Engineer: How does a nanobody grip a site where exposed leucines and isoleucines lie among arginines and acidic side chains? It has to cover the greasy parts without stranding the charges. The target is NrdH-redoxin from Mycobacteriales.

Target sequence: MTITVLTQPNCAACRWVTKSLDAEGLPYELRDVRDDPSAEDLLVGIYQRLRPGMHPQTPVTILEDHGIVFGPDIRSRLRELRQASAA

Starting nanobody: EVQLVESGGGVVQPGRSLRLSCAASGFLIKYVPMHWVRQAPGKGLEWIGNIQPDGSTYYNPSLKSLVTISRDDSTNTLYLQMNSLRAEDTAIYYCAKEKPGSDSSDFTKLLDYWGKGTLVTVSS

The two are predicted to dock like this:
């Protein structure tokens, strides 16, 4: 599973995401929206499509094939995906 | 392994209704925008509509009064309800999974996994 985390500097919630992924031993790519215009465009596009009218915020975690996680709590999503995979 | 399997197609008379199913595996449809697309004989692909993770639905304006998209998260199954069927609704109907983070206006570039389709023939 390919994991991408859209981040920015001084983002405590982003650090919680990476700590959670590290604890699970899951590899991921970080893309900083402040210095990568394509990552900023991606963040804006995700919000426009999935949360129209809301201000784009980091973190956003992209789980290949398994959807988007907004905000810091990816542990609940990962648990659910493991349970579905085991079934 | 992501897999999508459509069913429920067949021969129906004009004016009748039909519900198509799409059984999904390898991912949870509740977290991914899901789409229905059709292709009439000799024609290009026509987008029917989608359902978002939050349950919101969006439809091709030319079809919105005739179709309803829904899903059952407990069975991981997507549905297309079609009403008042006409001969021009004869097509292969596909369900498709949206690739996260795509921003293309071309819906075929948004969709990374497709089912094999189910044929609907509207004929008297």
């Amino acid at each position: 599973m390919t994991i991408t985390v859209l981040t920015q500097p001084n983002c405590a919630a982003c650090r919680w995401v990476t700590k959670s992924l590290d604890a699970e031993g899951l590899p991921y790519e970080l893309r900083d929206v402040r210095d990568d215009p394509s990552a900023e465009d991606l963040l804006v596009g995700i919000y426009q499509r999935l949360r129209p009218g809301m201000h784009p915020q980091t973190p956003v975690t992209i789980l290949e094939d398994h959807g988007i996680v907004f905000g810091p709590d990816i542990r609940s999503r990962l648990r659910e995906l493991r349970q579905a995979s085991a079934a | 392994e992501v897999q999508l399997v459509e069913s429920g197609g067949g021969v129906v008379q004009p004016g009748r209704s039909l519900r198509l199913s799409c059984a999904a595996s390898g991912f949870l449809i509740k977290y991914v925008p899901m789409h229905w697309v059709r292709q009439a004989p000799g024609k290009g692909l026509e987008w029917i509509g989608n359902i978002q993770p939050d349950g919101s639905t969006y439809y091709n304006p030319s079809l919105k009064s005739l179709v309803t998209i829904s899903r059952d998260d407990s069975t991981n199954t997507l549905y297309l309800q079609m009403n008042s069927l006409r001969a021009e609704d004869t097509a292969i109907y596909y369900c498709a999974k949206e690739k996260p983070g795509s921003d293309s206006s071309d819906f075929t570039k948004l969709l990374d996994y497709w089912g094999k389709g189910t044929l609907v023939t509207v004929s008297s």

Analyst: The structures and binding effects here are all predictions, and experiments might show otherwise. Numbering runs sequentially along each chain, not by an antibody scheme. At the start, the binder's CDR1 lies against the target helix bearing E80, CDR2 sits by target L50, and CDR3 forms salt bridges with target R49 and D65.

Engineer: What does the binder replacement V32H do in CDR1?

Analyst: It ranks far worse. Valine rests against target H66, while the variant has no reliable pose. A larger, polar ring may not fit there.

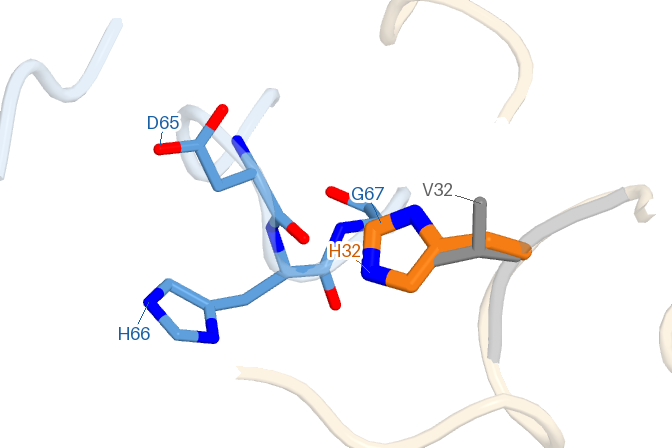
V32H overlaid on the earlier pose, with the old side chain gray, the new one orange, and target D65, H66 and G67 blue. Each close-up shows one of several predicted models, with close polar atoms joined by dashes; the discussion ignores those that don't recur across predictions.

Engineer: And F27L in CDR1 with N50S in CDR2?

Analyst: The pair ranks worse. Binder F27 grazes target D65 and H66, and binder N50 grazes target R49. The variant cannot be placed with confidence, and neither replacement can be singled out.

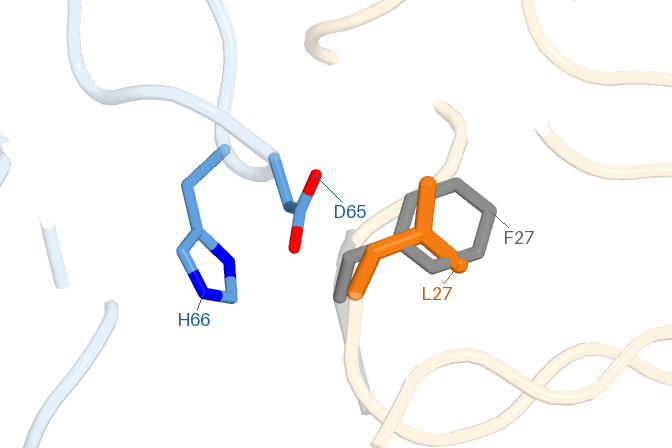
F27L beside target D65 and H66.

Engineer: What about G101L in CDR3?

Analyst: It ranks about the same and is not kept. Glycine only skims target L42, I46 and I68, whereas leucine settles against target L42 and I62. However, binder E98 loses its packing on target R49, as does binder P100 on target G67 and I68, which may cancel the gain.

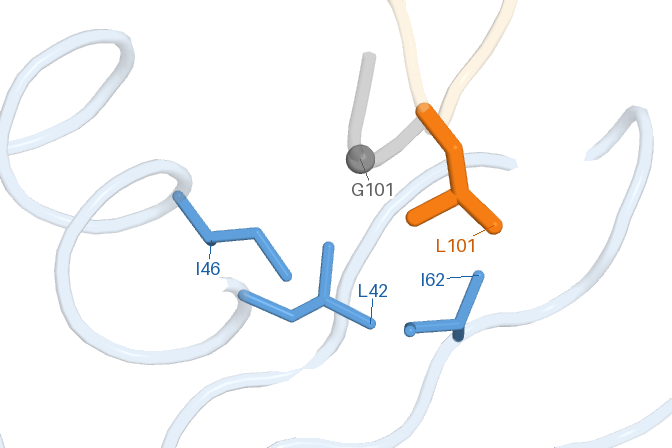
G101L with target L42, I46 and I62.

Engineer: How does Q52D fare in CDR2?

Analyst: Far worse than the working design. Glutamine lightly touches target R49 and L50. An acid near arginine sounds attractive, but no dependable pose emerges.

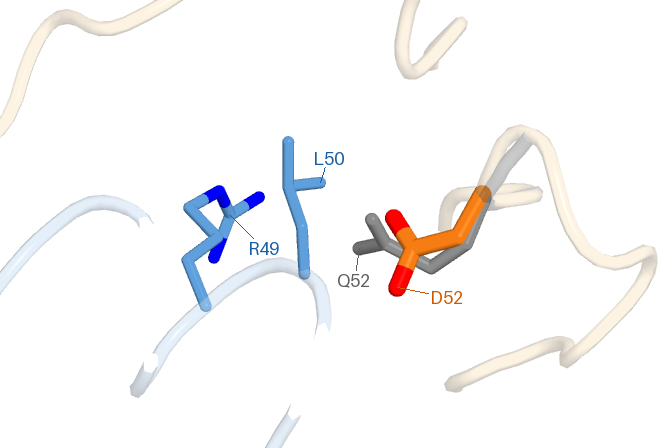
Q52D overlaid on the earlier pose, near target R49 and L50.

Engineer: And the longer acid, Q52E?

Analyst: That also ranks far worse, again without a reliable pose. Glutamate has nearly glutamine's shape, so the trouble probably lies in the charge or in losing the amide's hydrogen bond donor.

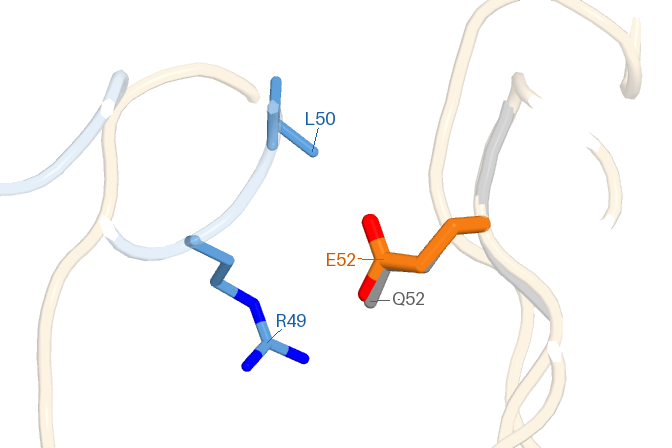
Q52E overlaid on the earlier pose, near target R49 and L50.

Engineer: Suppose L28Y in CDR1 comes with L110I in CDR3?

Analyst: The variant ranks worse, and its placement is uncertain. Binder L28 nestles against target E80, L81 and A84, while binder L110 brushes target R49. Tyrosine might crowd the helix, but the isoleucine could also be responsible.

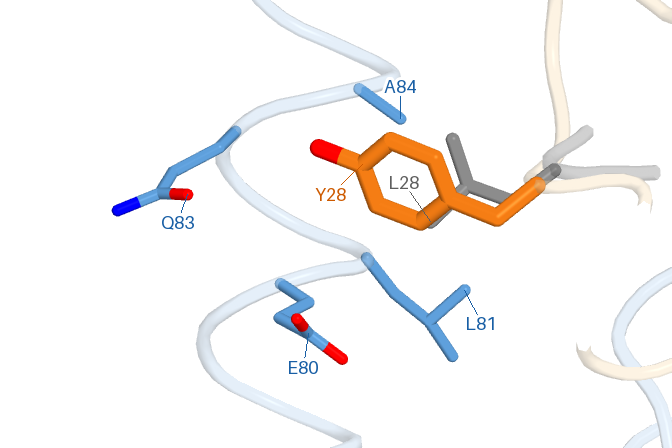
L28Y with target E80, L81, Q83 and A84.

Engineer: What of G26M and Y31L, both in CDR1?

Analyst: Together they rank far worse, with no trustworthy pose. Binder Y31 lies against target R77 and E80 and hydrogen bonds to the latter, and binder G26 just reaches target H66. Losing the ring, glycine's backbone freedom, or both could explain it.

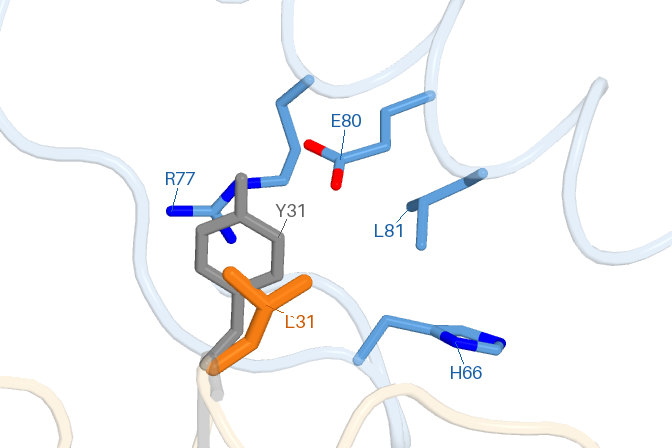
Y31L overlaid on the earlier pose, with target H66, R77, E80 and L81.

Engineer: And N50D in CDR2 with P100Q in CDR3?

Analyst: This ranks far worse and has no settled pose. Binder P100 fits against target G67 and I68, and glutamine would make that spot more polar and flexible. The new acid, where binder N50 grazes target R49, may contribute too.

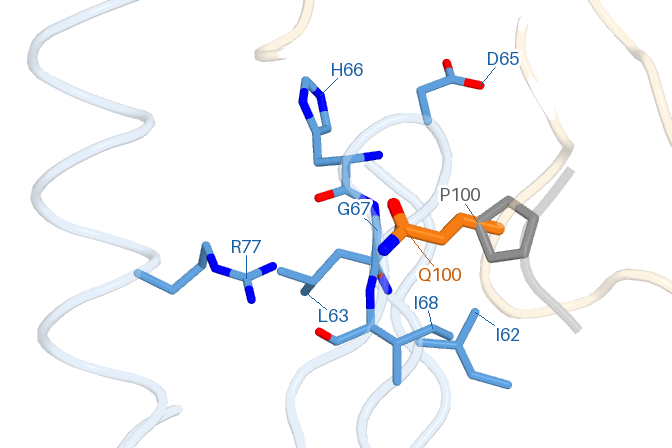
P100Q overlaid on the earlier pose, with target residues including D65, G67 and I68.

Engineer: How about Y31Q with E98Y?

Analyst: They rank far worse. The binder gives up both its ring against target R77 and E80 and its CDR3 salt bridge to target R49. No convincing pose remains, and the two costs cannot be separated.

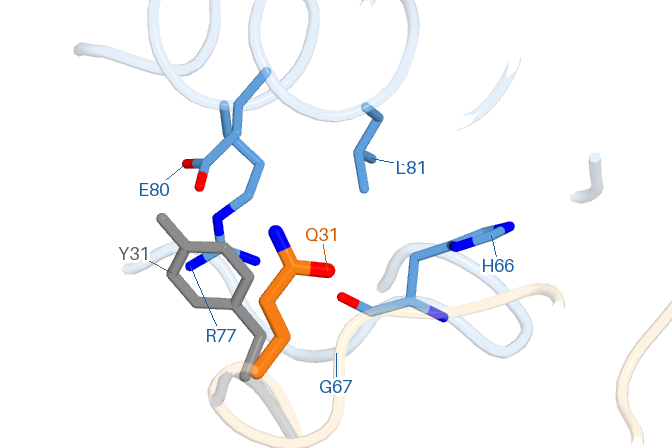
Y31Q overlaid on the earlier pose, with target residues including R77, E80 and L81.

Engineer: What does Y31F do alone?

Analyst: It ranks about level, so tyrosine stays. Phenylalanine loses the hydrogen bond but still covers target R77 and E80 and adds L81. Binder L28 and E98 lose packing on target E80 and R49, respectively. The hydroxyl appears dispensable.

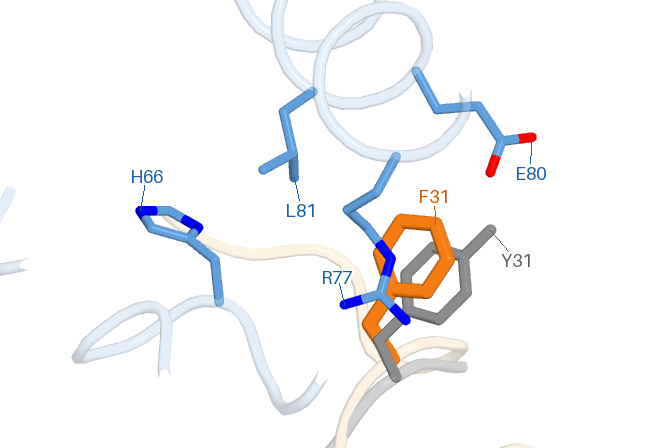
Y31F with target H66, R77, E80 and L81.

Engineer: And a larger ring, Y31W?

Analyst: Tryptophan ranks worse. It keeps tyrosine's contacts, including a hydrogen bond, and adds target H66 and L81. But binder L28 loses its packing on target E80 and L81, and target L50 trades binder P53 for P33. The bigger ring may gain its contacts at a neighbour's expense.

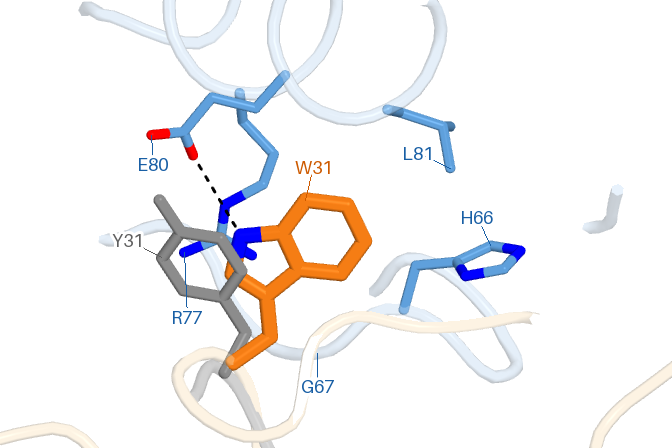
Y31W with target H66, G67, R77, E80 and L81.

Engineer: What happens with G26T alone?

Analyst: It ranks far worse and cannot be placed reliably. Glycine's faint contact with target H66 hardly explains that. Perhaps the loop needs a backbone shape that branched threonine resists.

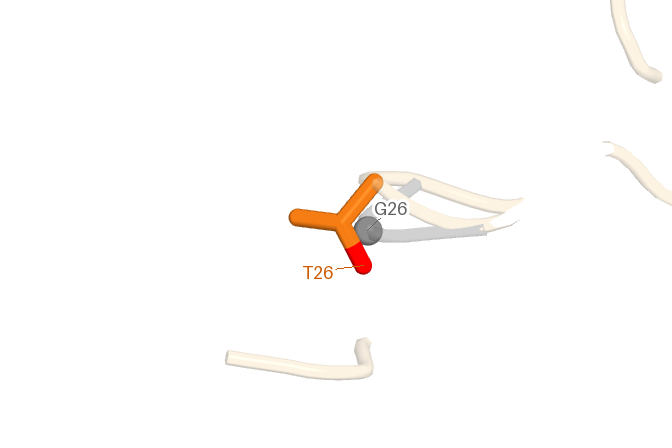
G26T overlaid on the earlier pose, with no target residue close enough to draw.

Engineer: What about D103T in CDR3?

Analyst: It ranks better and becomes the working design. Aspartate has no steady target contact, whereas threonine lies against target G45, where the lack of a side chain leaves helix surface exposed. A small neutral residue is probably easier to bury there than a carboxylate. Binder P100 also gains target D65, although binder P53 and E98 lose packing on target L50 and R49, respectively.

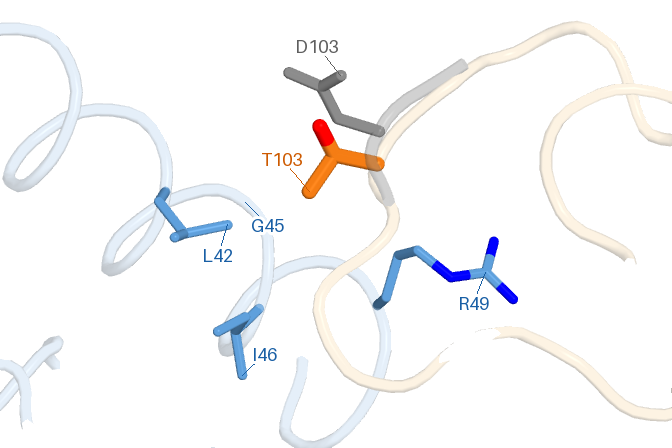
D103T with target L42, G45, I46 and R49.

Engineer: On that background, what do I29L in CDR1 and P53D in CDR2 do?

Analyst: The pair ranks better, and both are carried forward. Proline only brushes target L50, while aspartate forms a salt bridge with target R51. Binder Q52 gains a hydrogen bond to the backbone of target R49, and binder V32 gains packing on target H66. The charge pair is a plausible cause, but although binder position 29 has no steady target contact before or after, it could help by shaping CDR1.

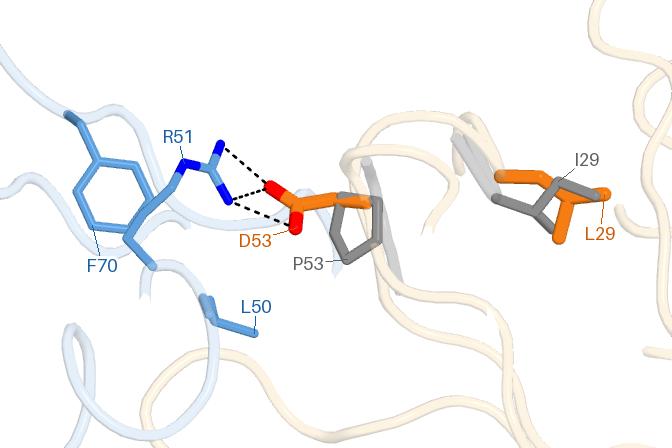
P53D and I29L, with target L50, R51 and F70.

Engineer: And S56T in CDR2 with S102A in CDR3?

Analyst: The ranking is essentially unchanged, and neither is kept. Binder position 56 makes no steady contact either way, and position 102 skims target R49 with or without its hydroxyl.

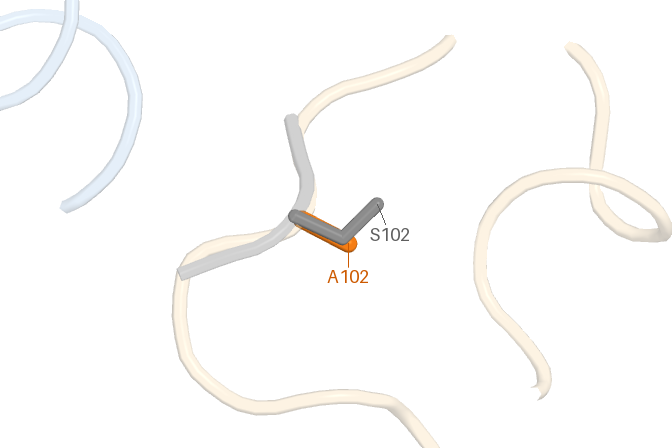
S102A, with no target residue close enough to draw.

Engineer: How do P33V in CDR1 and K109E in CDR3 fare?

Analyst: They rank worse. Valine grazes target R49 and L50, where proline grazes only L50, and binder Q52 loses its hydrogen bond to the target backbone. Binder position 109 has no steady target contact with either charge. Lost proline rigidity or the charge reversal could be responsible.

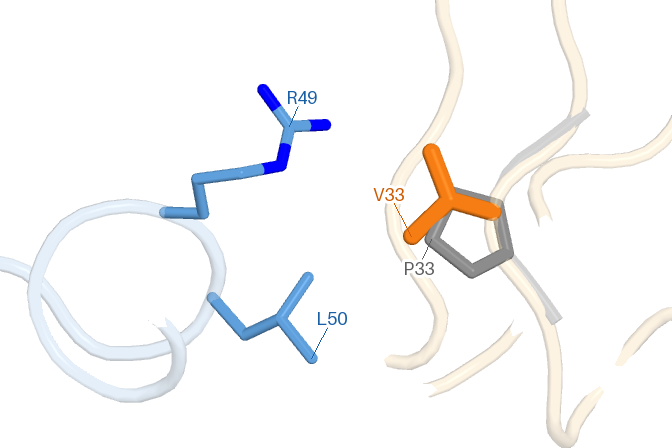
P33V beside target R49 and L50.

Engineer: What does F27Q do?

Analyst: It ranks far worse. Both side chains touch target D65 and H66 only lightly, yet binder V2 and K97 lose packing on target D65, and binder V32 loses it on target H66. The phenyl ring probably braces those neighbours, which would also fit the result for the pair containing F27L.

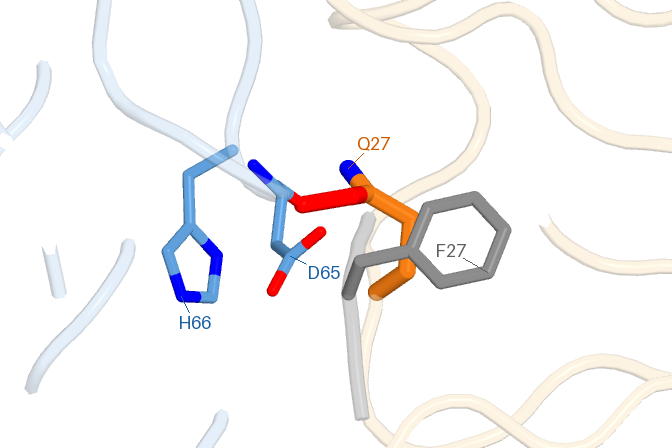
F27Q beside target D65 and H66.

Engineer: And D53E with K109E?

Analyst: That variant ranks far worse. Binder E53 keeps the salt bridge with target R51, and binder position 109 still lacks a steady partner, so the contacts don't explain the drop. K109E appears in two poorer variants, but never alone.

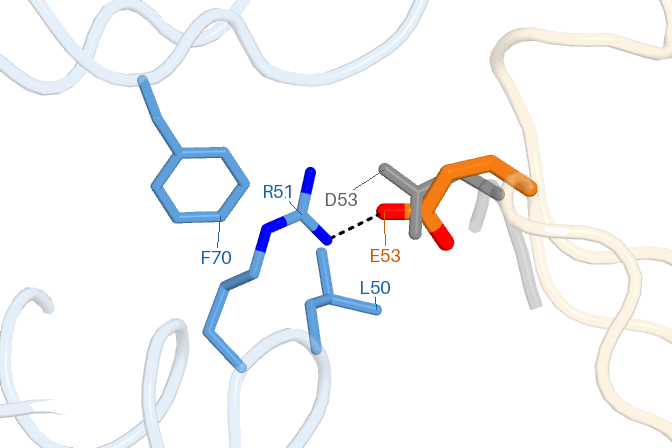
D53E with target L50, R51 and F70.

Engineer: Which design comes out best overall?

Analyst: The one carrying I29L, P53D and D103T. It ranks far better than the start, and its interface is predicted with confidence.

Final sequence: EVQLVESGGGVVQPGRSLRLSCAASGFLLKYVPMHWVRQAPGKGLEWIGNIQDDGSTYYNPSLKSLVTISRDDSTNTLYLQMNSLRAEDTAIYYCAKEKPGSTSSDFTKLLDYWGKGTLVTVSS

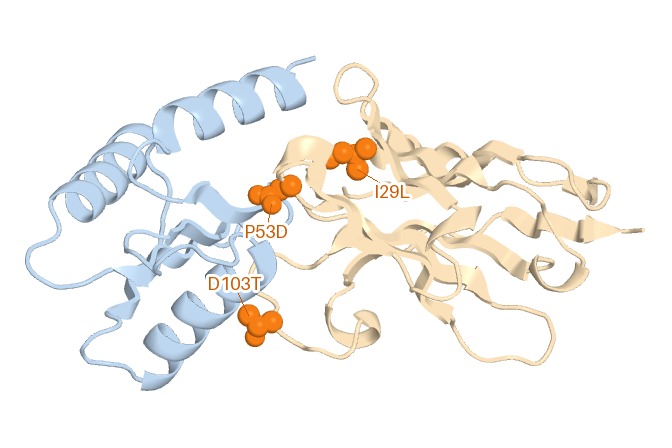
The final complex, with the target pale blue, the binder pale orange, and the I29L, P53D and D103T side chains as orange spheres.

Engineer: So what does this target want from a binder?

Analyst: Along the target helix from R77 to A84, the predictions favor a binder with leucine at 28, tyrosine or phenylalanine at 31, and K30 pairing with target E80. Across target D65 to I68, they favor compact nonpolar residues at binder 32 and 100, with binder K97 pairing with target D65. Around target G45 to R51, the favored binder offers a small neutral T103, a neutral amide at 52, L110 against target R49, and the acids E98 and D53 for target R49 and R51. Several of these assignments rest only on contacts or paired replacements.

The predictions also favor keeping binder G26 and F27, despite their slight contact with the target. They disfavor acids at binder 52, histidine at 32 and tryptophan at 31, and suggest caution with D53E and K109E. Extra contacts from a bulkier side chain bring no predicted gain in the variants where neighbours lose theirs.